# Fitting a minibinder to alpha-ribazole-5'-phosphate phosphatase

The site on this Marinobacterium alpha-ribazole-5'-phosphate phosphatase posed a mixed chemical problem. Aromatic and sulfur-containing side chains lay among charged residues and exposed backbone groups, so a binder had to cover greasy surface while providing partners for polar atoms that lost their water.

Target sequence: MSLTLELLRHGETIRGRCYLGRTDAPLNERGWQQMHEGLSQRSADQYDAIISSPRSRCLDFARAWADDDRLSIEPRIAEYDFGEWDGMTGEELYERYPQALSRFWSDPWRYPPPGAESMPAFFTRLESCLDDLKRMYTGRVLLICHGGVICVMRSLIERLPREQLFECMPKHGSLHLFEDIDQ

Starting 94-residue minibinder: SADDLSPEERERMRRRFERALERLLELGRERGIDIEEFDEDDPDALVEVGRFIQKNPELFVEMVANYPAMSPESRKVFRKIFAAMQYLMESFFQ

Backbone model:
């Protein structure tokens, strides 16, 4: 028996375009619609577990859509922690720190934002979560999470080189399927 | 700042900026990517151009390092380059 994971990216938030890690921005009206559309062919009872990031943009939807008995909160699938850049826009960062921003955009492994989580640490907590899921479940599991998380999970599951990380561009409210994940 | 640059420093930075920009534009043309004229209101175009720039990071970093000396003509093209990178990276990290 093998695990099937489905990963839903949260919808648009009231904050618009900025770097959201720890900043807890709620979904806007379109964001709610995007997430319902992403799960339009699903019902909560099809999943052995529904697991949400602790951020309001994920958890608010998860609580509205899922049965309480099946829902849990998983801190390890929270978005990348941007440290001092949390809640800032690219325009603000370019105005203040154009060199640091360009270096981060070019190679986030080598040049993380100041006070940010390292990319290895981000990968490690997601790999730890994936390993636990593979041990705990042999059915279908829904993760309600973030764009960065989905891309890293794809990279881990499909064993992609780090250079391909930005080939993955999940849209808000999109659902991503990974079948037959080896234990 | 740009105001603190000597004429020699400003000219050197301008040359480095222009060389990096021209190289990126040349590579784009080889790939059928029109960095100078793409539709900035099209999300798919922004992602395509952003991915292309992200795969040539040394050129982008070089331009940013020398941006205080960029010409008015180059500024228009650089704003498009910046918009594509911004869209890509902000879309990824949400």
């Amino acid at each position: 028996m093998s695990l099937t994971l489905e990963l839903l990216r949260h919808g648009e938030t009231i904050r618009g375009r900025c770097y959201l890690g720890r900043t807890d921005a709620p979904l806007n009206e379109r964001g709610w619609q995007q997430m319902h559309e992403g799960l339009s062919q699903r019902s909560a009872d099809q999943y052995d577990a529904i697991i949400s990031s602790p951020r309001s943009r994920c958890l608010d939807f998860a609580r509205a859509w899922a049965d309480d008995d099946r829902l849990s909160i998983e801190p390890r699938i929270a978005e990348y922690d941007f440290g001092e850049w949390d809640g800032m826009t690219g325009e603000e960062l370019y105005e203040r720190y154009p060199q640091a921003l360009s270096r981060f955009w070019s190679d986030p492994w080598r040049y993380p934002p100041p006070g940010a989580e390292s990319m290895p640490a981000f990968f490690t907590r997601l790999e730890s979560c994936l390993d636990d899921l593979k041990r705990m479940y042999t059915g279908r599991v829904l993760l309600i999470c973030h764009g960065g998380v989905i891309c890293v999970m794809r990279s881990l599951i499909e064993r992609l080189p780090r250079e391909q990380l930005f080939e993955c561009m999940p849209k808000h409210g999109s659902l991503h399927l990974f079948e037959d994940i080896d234990q | 700042s740009a105001d603190d640059l000597s004429p020699e420093e400003r000219e050197r930075m301008r040359r480095r900026f222009e060389r990096a920009l021209e190289r990126l534009l040349e590579l784009g043309r080889e790939r059928g990517i029109d960095i100078e004229e793409f539709d900035e209101d099209d999300p798919d175009a922004l992602v395509e151009v952003g991915r292309f720039i992200q795969k040539n990071p040394e050129l982008f970093v070089e331009m940013v390092a020398n941006y205080p000396a960029m010409s008015p003509e180059s500024r228009k093209v650089f704003r498009k380059i910046f918009a594509a990178m911004q869209y890509l990276m902000e879309s990824f990290f949400q």

Binder helices 2, 3 and 4 and the C-terminal tail formed the interface. Each variant was made from the running best, initially the starting design, and compared with it. All structures and binding outcomes were computed predictions, not measurements.

## Q54L

Q54L, in helix 2, left predicted binding essentially unchanged and was not kept. Glutamine had hydrogen-bonded to the backbone of target W105 and S106, whereas leucine retained only the packing against target F166. Those bonds therefore seemed dispensable here.

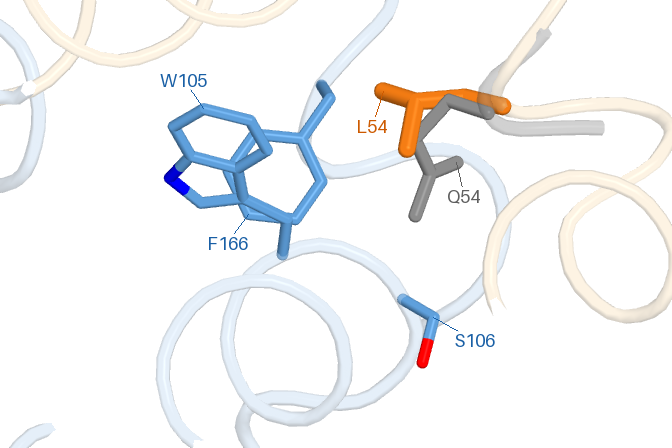
Q54L beside target W105, S106 and F166, with the old side chain gray, the new one orange and target residues blue. These views use one predicted model apiece and draw its polar contacts as dashes; the text goes by what most predictions agree on, which may be fewer bonds.

## V47I

The V47I variant ranked about the same and was set aside. In helix 2, valine had only grazed target M169, and the larger isoleucine rested against it, apparently adding too little to matter.

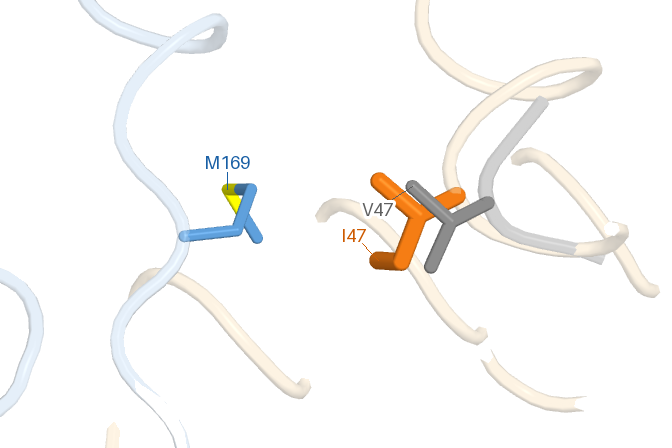
V47I beside target M169.

## F78N and M89V

Predicted affinity fell with F78N and M89V, both in helix 4. Asparagine lost a faint contact with target Y94. Methionine had lain against target W105 and F166, while valine met target Y19, F104 and W105 but missed F166. Shorter reach or the poor helix propensity of both new residues may have contributed.

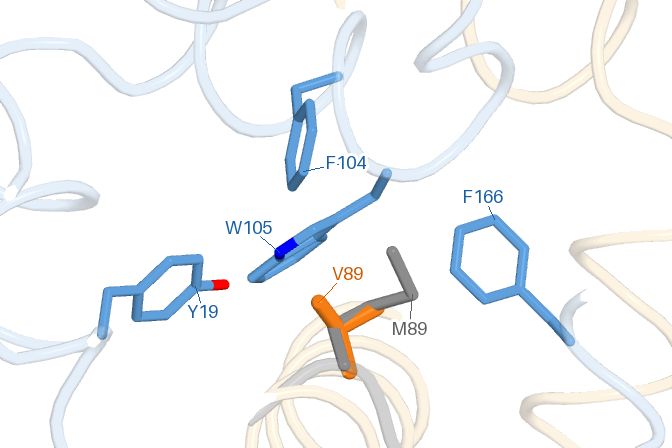
M89V among target Y19, F104, W105 and F166.

## R51Y and L88H

Together, R51Y in helix 2 and L88H in helix 4 made little difference to predicted binding and were dropped. Tyrosine packed against target F166 and E167 but lacked arginine's hydrogen bond to the E167 backbone. Histidine exchanged leucine's contact with target M169 for packing and a backbone hydrogen bond at target F166. Gains and losses may have cancelled.

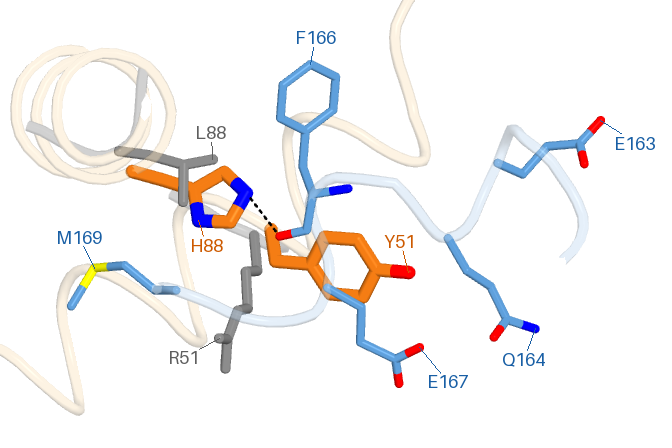
R51Y and L88H near target F166, E167 and M169.

## F93V

F93V, in the tail, ranked level with the running best and was not adopted. The ring had touched target Y19, Y80, F82, F104 and F166. Valine kept target Y19 and F82 and added a main-chain hydrogen bond with target L20, which perhaps offset the lost packing.

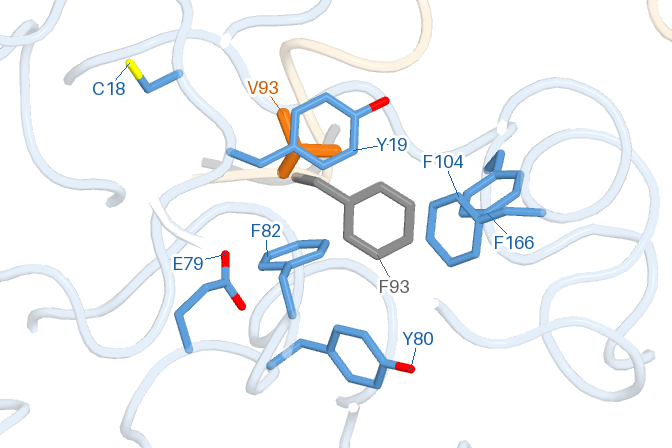
F93V among target Y19, Y80, F82, F104 and F166.

## F93I

The F93I variant was predicted to bind more weakly. Of the ring's aromatic partners, isoleucine retained only target Y19, and binder K55 lost its salt bridge to target E167. Isoleucine also lacked the main-chain bond seen with valine, a possible reason why such similar residues fared differently.

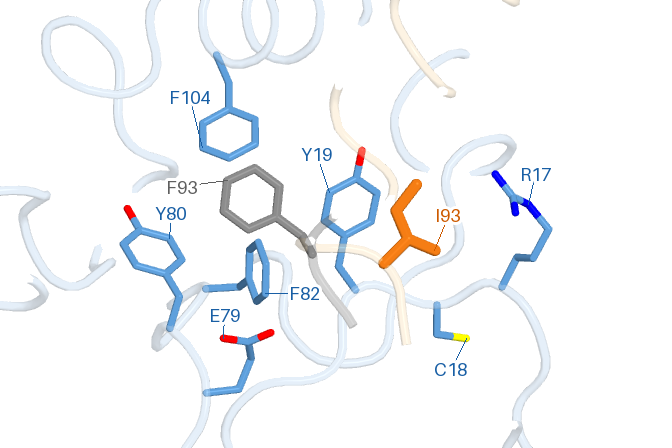
F93I near target Y19, Y80, F82 and F104.

## Y67I

Predicted affinity held steady with Y67I, which was not retained. Both side chains at this loop position merely brushed target Y94, suggesting that the ring contributed little.

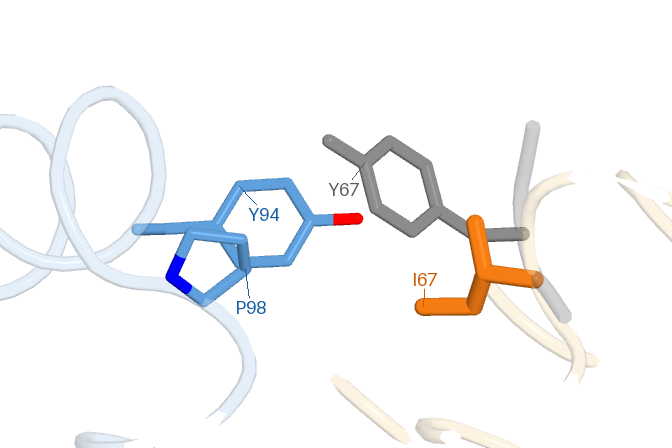
Y67I near target Y94 and P98.

## A65G

A65G, in helix 3, ranked about the same, leaving the starting design in place. Alanine and glycine each made only marginal contact with target Q99. A hydrogen bond from the binder V64 backbone to that residue disappeared without evident cost.

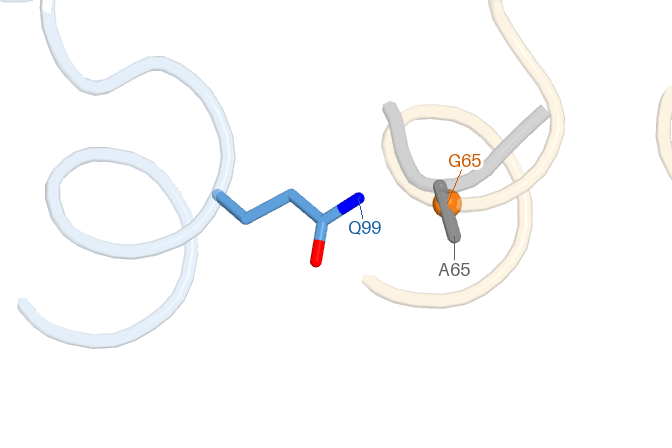
A65G beside target Q99.

## R51Q

R51Q improved predicted binding and became the running best. Arginine had rested on target E167 and bonded to its backbone. Glutamine bonded instead to the backbone of target F166, while binder K55 gained packing against target E167. The shorter, neutral amide may have fitted this stretch of backbone better and left room for the lysine.

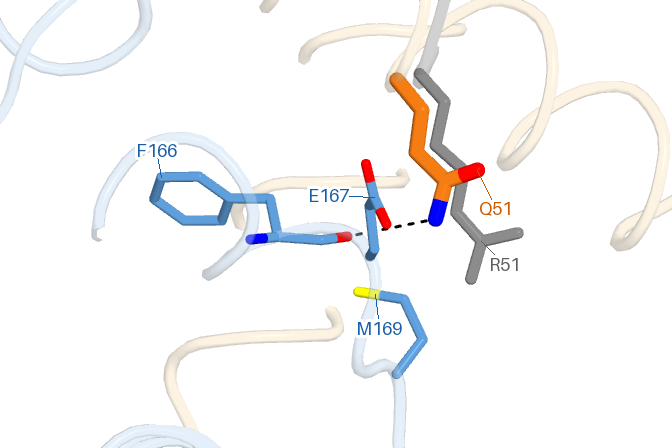
R51Q beside target F166, E167 and M169.

## F60T and Q86K

The variant combining F60T in helix 3 with Q86K in helix 4 ranked worse. Threonine replaced ring packing against target S102 and W105 with a hydrogen bond to target S106. Lysine stayed on target W105 and formed a salt bridge with target E91, but binder E90 now lay near that same negative charge. Lost nonpolar cover or repulsion could have outweighed the new bonds.

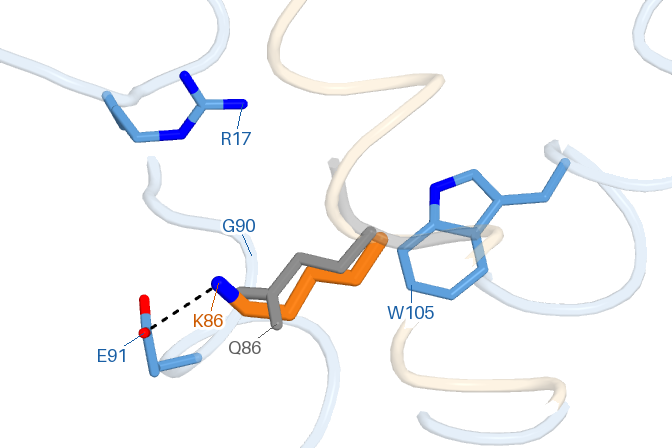
Q86K near target R17, G90, E91 and W105.

## F78Q and F92K

With F78Q and F92K in helix 4, predicted affinity fell sharply. Glutamine turned a faint contact with target Y94 into a hydrogen bond. Lysine bonded to the backbone of target F166 and C168 but gave up the ring's packing against target G148, C151 and L165. Placing a charge in that largely nonpolar pocket was a plausible cost, though the pair did not isolate it.

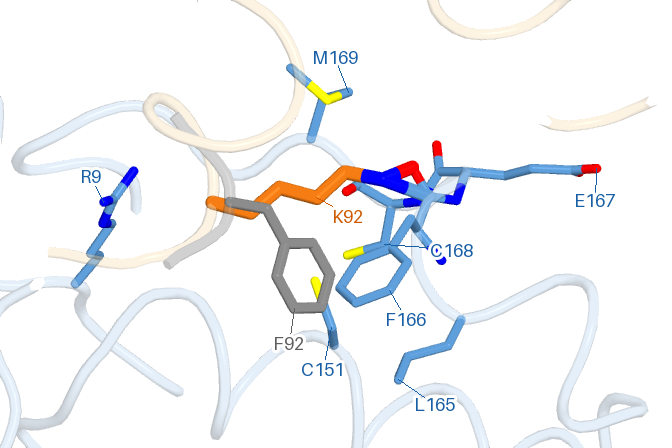
F92K among target C151, L165, F166, C168 and M169.

## F82M and Q86W

F82M and Q86W, also in helix 4, greatly reduced predicted binding. Methionine kept phenylalanine's partners, target Y94 and W105. Tryptophan preserved glutamine's contact with target W105 and extended to target G90 and E91. The contacts did not explain the loss.

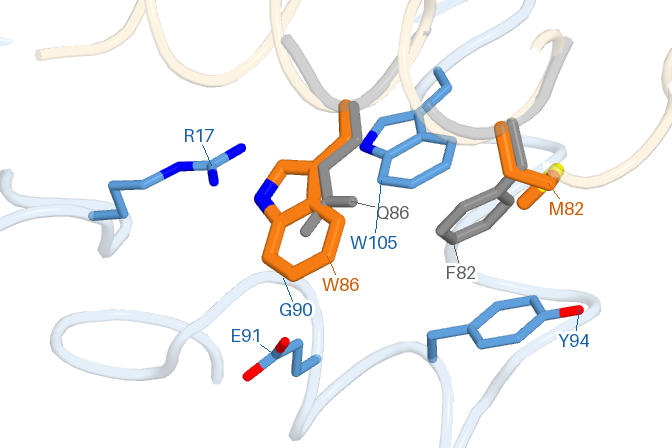
F82M and Q86W near target G90, E91, Y94 and W105.

## E90F and F93V

Pairing E90F in helix 4 with F93V gave a variant that ranked far worse. Glutamate had formed a salt bridge with target R17, touched target Y19 and bonded to the backbone of target G90. Phenylalanine simply leaned on target R17, and valine again kept only target Y19 and F82 as packing partners. Since F93V alone had been tolerated in the starting design, losing the glutamate was the likelier cause, although the changes may have compounded.

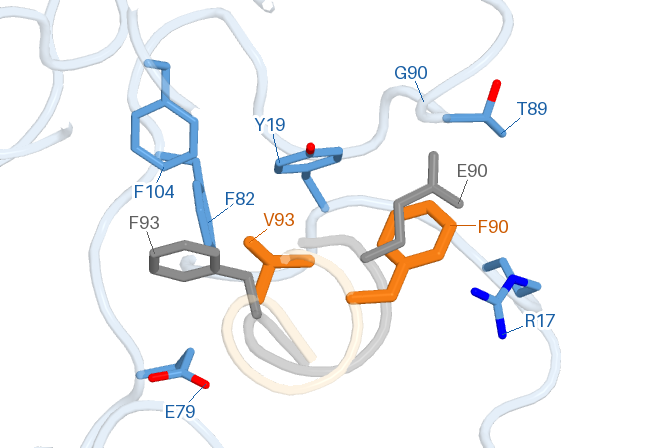
E90F and F93V near target R17, Y19, F82 and G90.

## P57G and M89F

Predicted affinity rose greatly with P57G in helix 3 and M89F in helix 4, and both were carried forward. Glycine largely gave up proline's contact with target S106. Phenylalanine kept methionine's partners, target W105 and F166, and added target Y19 and F104, while binder V61 gained contact with target S102. A ring filling this aromatic cluster was an appealing explanation, but glycine may also have helped helix 3 settle.

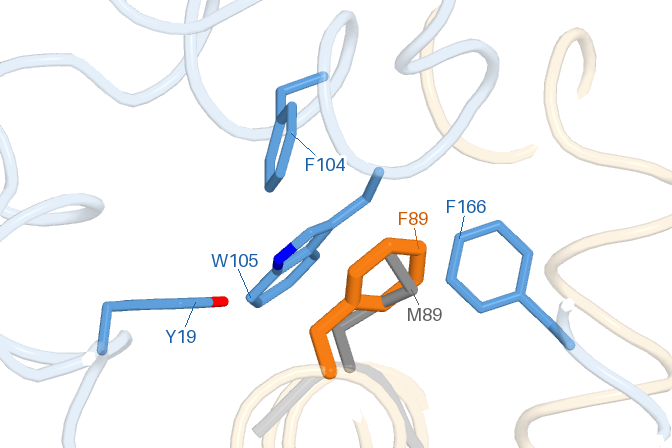
M89F among target Y19, F104, W105 and F166.

## M85R and S91R

The helix 4 variant carrying M85R and S91R was predicted to bind much more weakly. Both arginines preserved the earlier contacts and added hydrogen bonds, to the backbone of target W105 and M169 respectively. However, binder F89 lost target Y19, and binder Q54 lost its bond to target S106. The bulky cations may have disturbed the fit or been costly to strip of water.

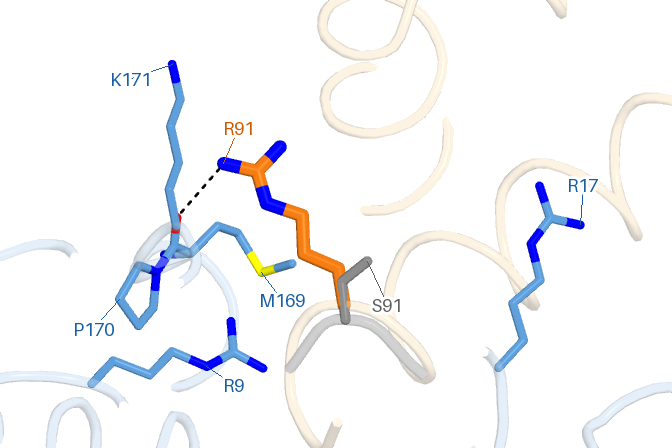
S91R near target R9, R17, M169 and K171.

## F60L and Y67A

F60L with Y67A ranked better and became the running best. Leucine kept phenylalanine's contact with target W105 but released target S102, while alanine, like tyrosine, scarcely reached target Y94. Binder E90 gained packing against target C18, and the binder Q94 backbone bonded to target E79. The smaller side chains may have allowed a better overall fit, but neither could be credited alone.

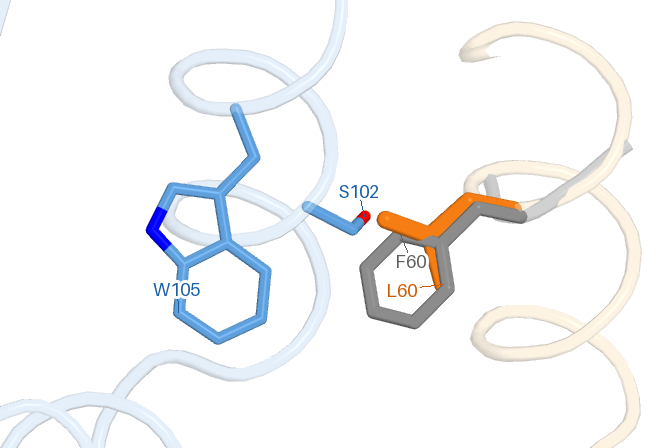
F60L beside target S102 and W105.

## G57Q and F92I

Predicted binding was strongly reduced by G57Q with F92I. Glutamine packed against and hydrogen-bonded to target S106, which glycine had hardly reached. Isoleucine preserved the main-chain bond with target G148 but lost packing against target G148, C151 and L165. Lysine had lost the same contacts, suggesting that the pocket favored the ring's shape, although both variants carried a second change.

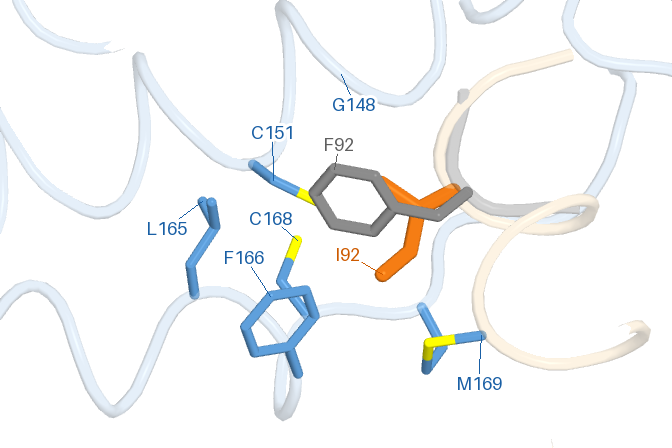
F92I among target G148, C151, L165, F166 and M169.

## V61A and Y87R

V61A in helix 3 and Y87R in helix 4 together ranked far worse. Valine had packed against target S102 and R103, whereas alanine only skimmed S102. Tyrosine had lain against target R17, but arginine found no stable partner, perhaps because like charges repelled. Binder E90 and F93 also lost some packing.

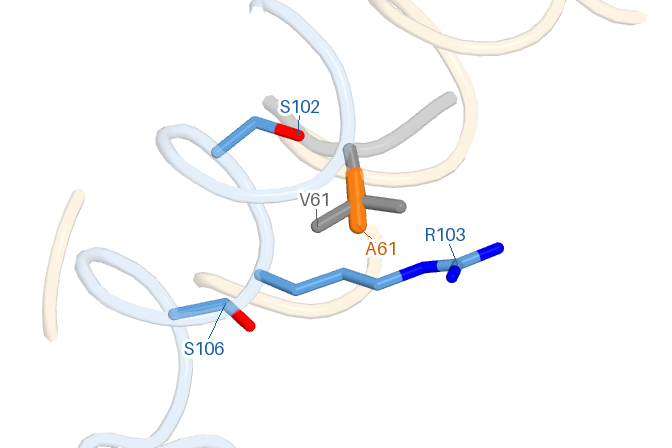
V61A near target S102, R103 and S106.

## R51Q, P57G, F60L, Y67A and M89F together

The best design overall carried these five changes and ranked far better than the start, with a confidently predicted interface.

Final sequence: SADDLSPEERERMRRRFERALERLLELGRERGIDIEEFDEDDPDALVEVGQFIQKNGELLVEMVANAPAMSPESRKVFRKIFAAMQYLFESFFQ

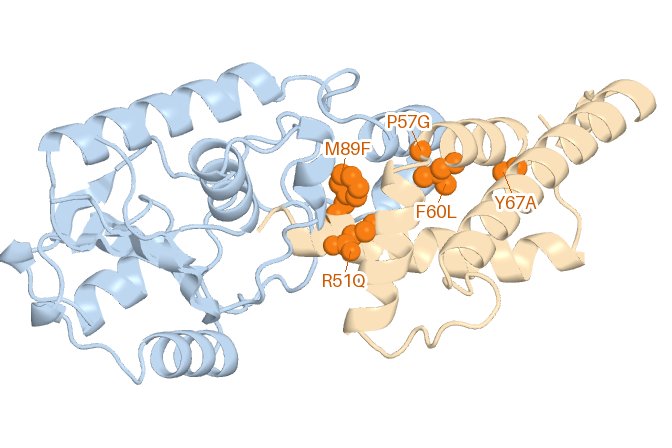
The final complex, with the target pale blue, the binder pale orange and side chains differing from the start as orange spheres.

The predictions favored an interface carried by helix 4, with binder F89 against target Y19, F104, W105 and F166, and binder F92 in the pocket around target C151 and L165. Beside these rings, they favored an acid at binder position 90 to pair with target R17. Elsewhere on the binder, they preferred a neutral amide at 51 and, as parts of paired changes, glycine at 57, leucine at 60 and alanine at 67. Binder position 93 accepted phenylalanine or valine, but not isoleucine.

The changes to avoid were mostly inferred from pairs, so individual blame remained uncertain. The predictions disfavored replacing binder F92 or E90, putting positive charges at binder positions 85, 86, 87 or 91, shrinking binder V61, and combining F82M with Q86W. Extra hydrogen bonds repeatedly failed to rescue variants that gave up nonpolar packing.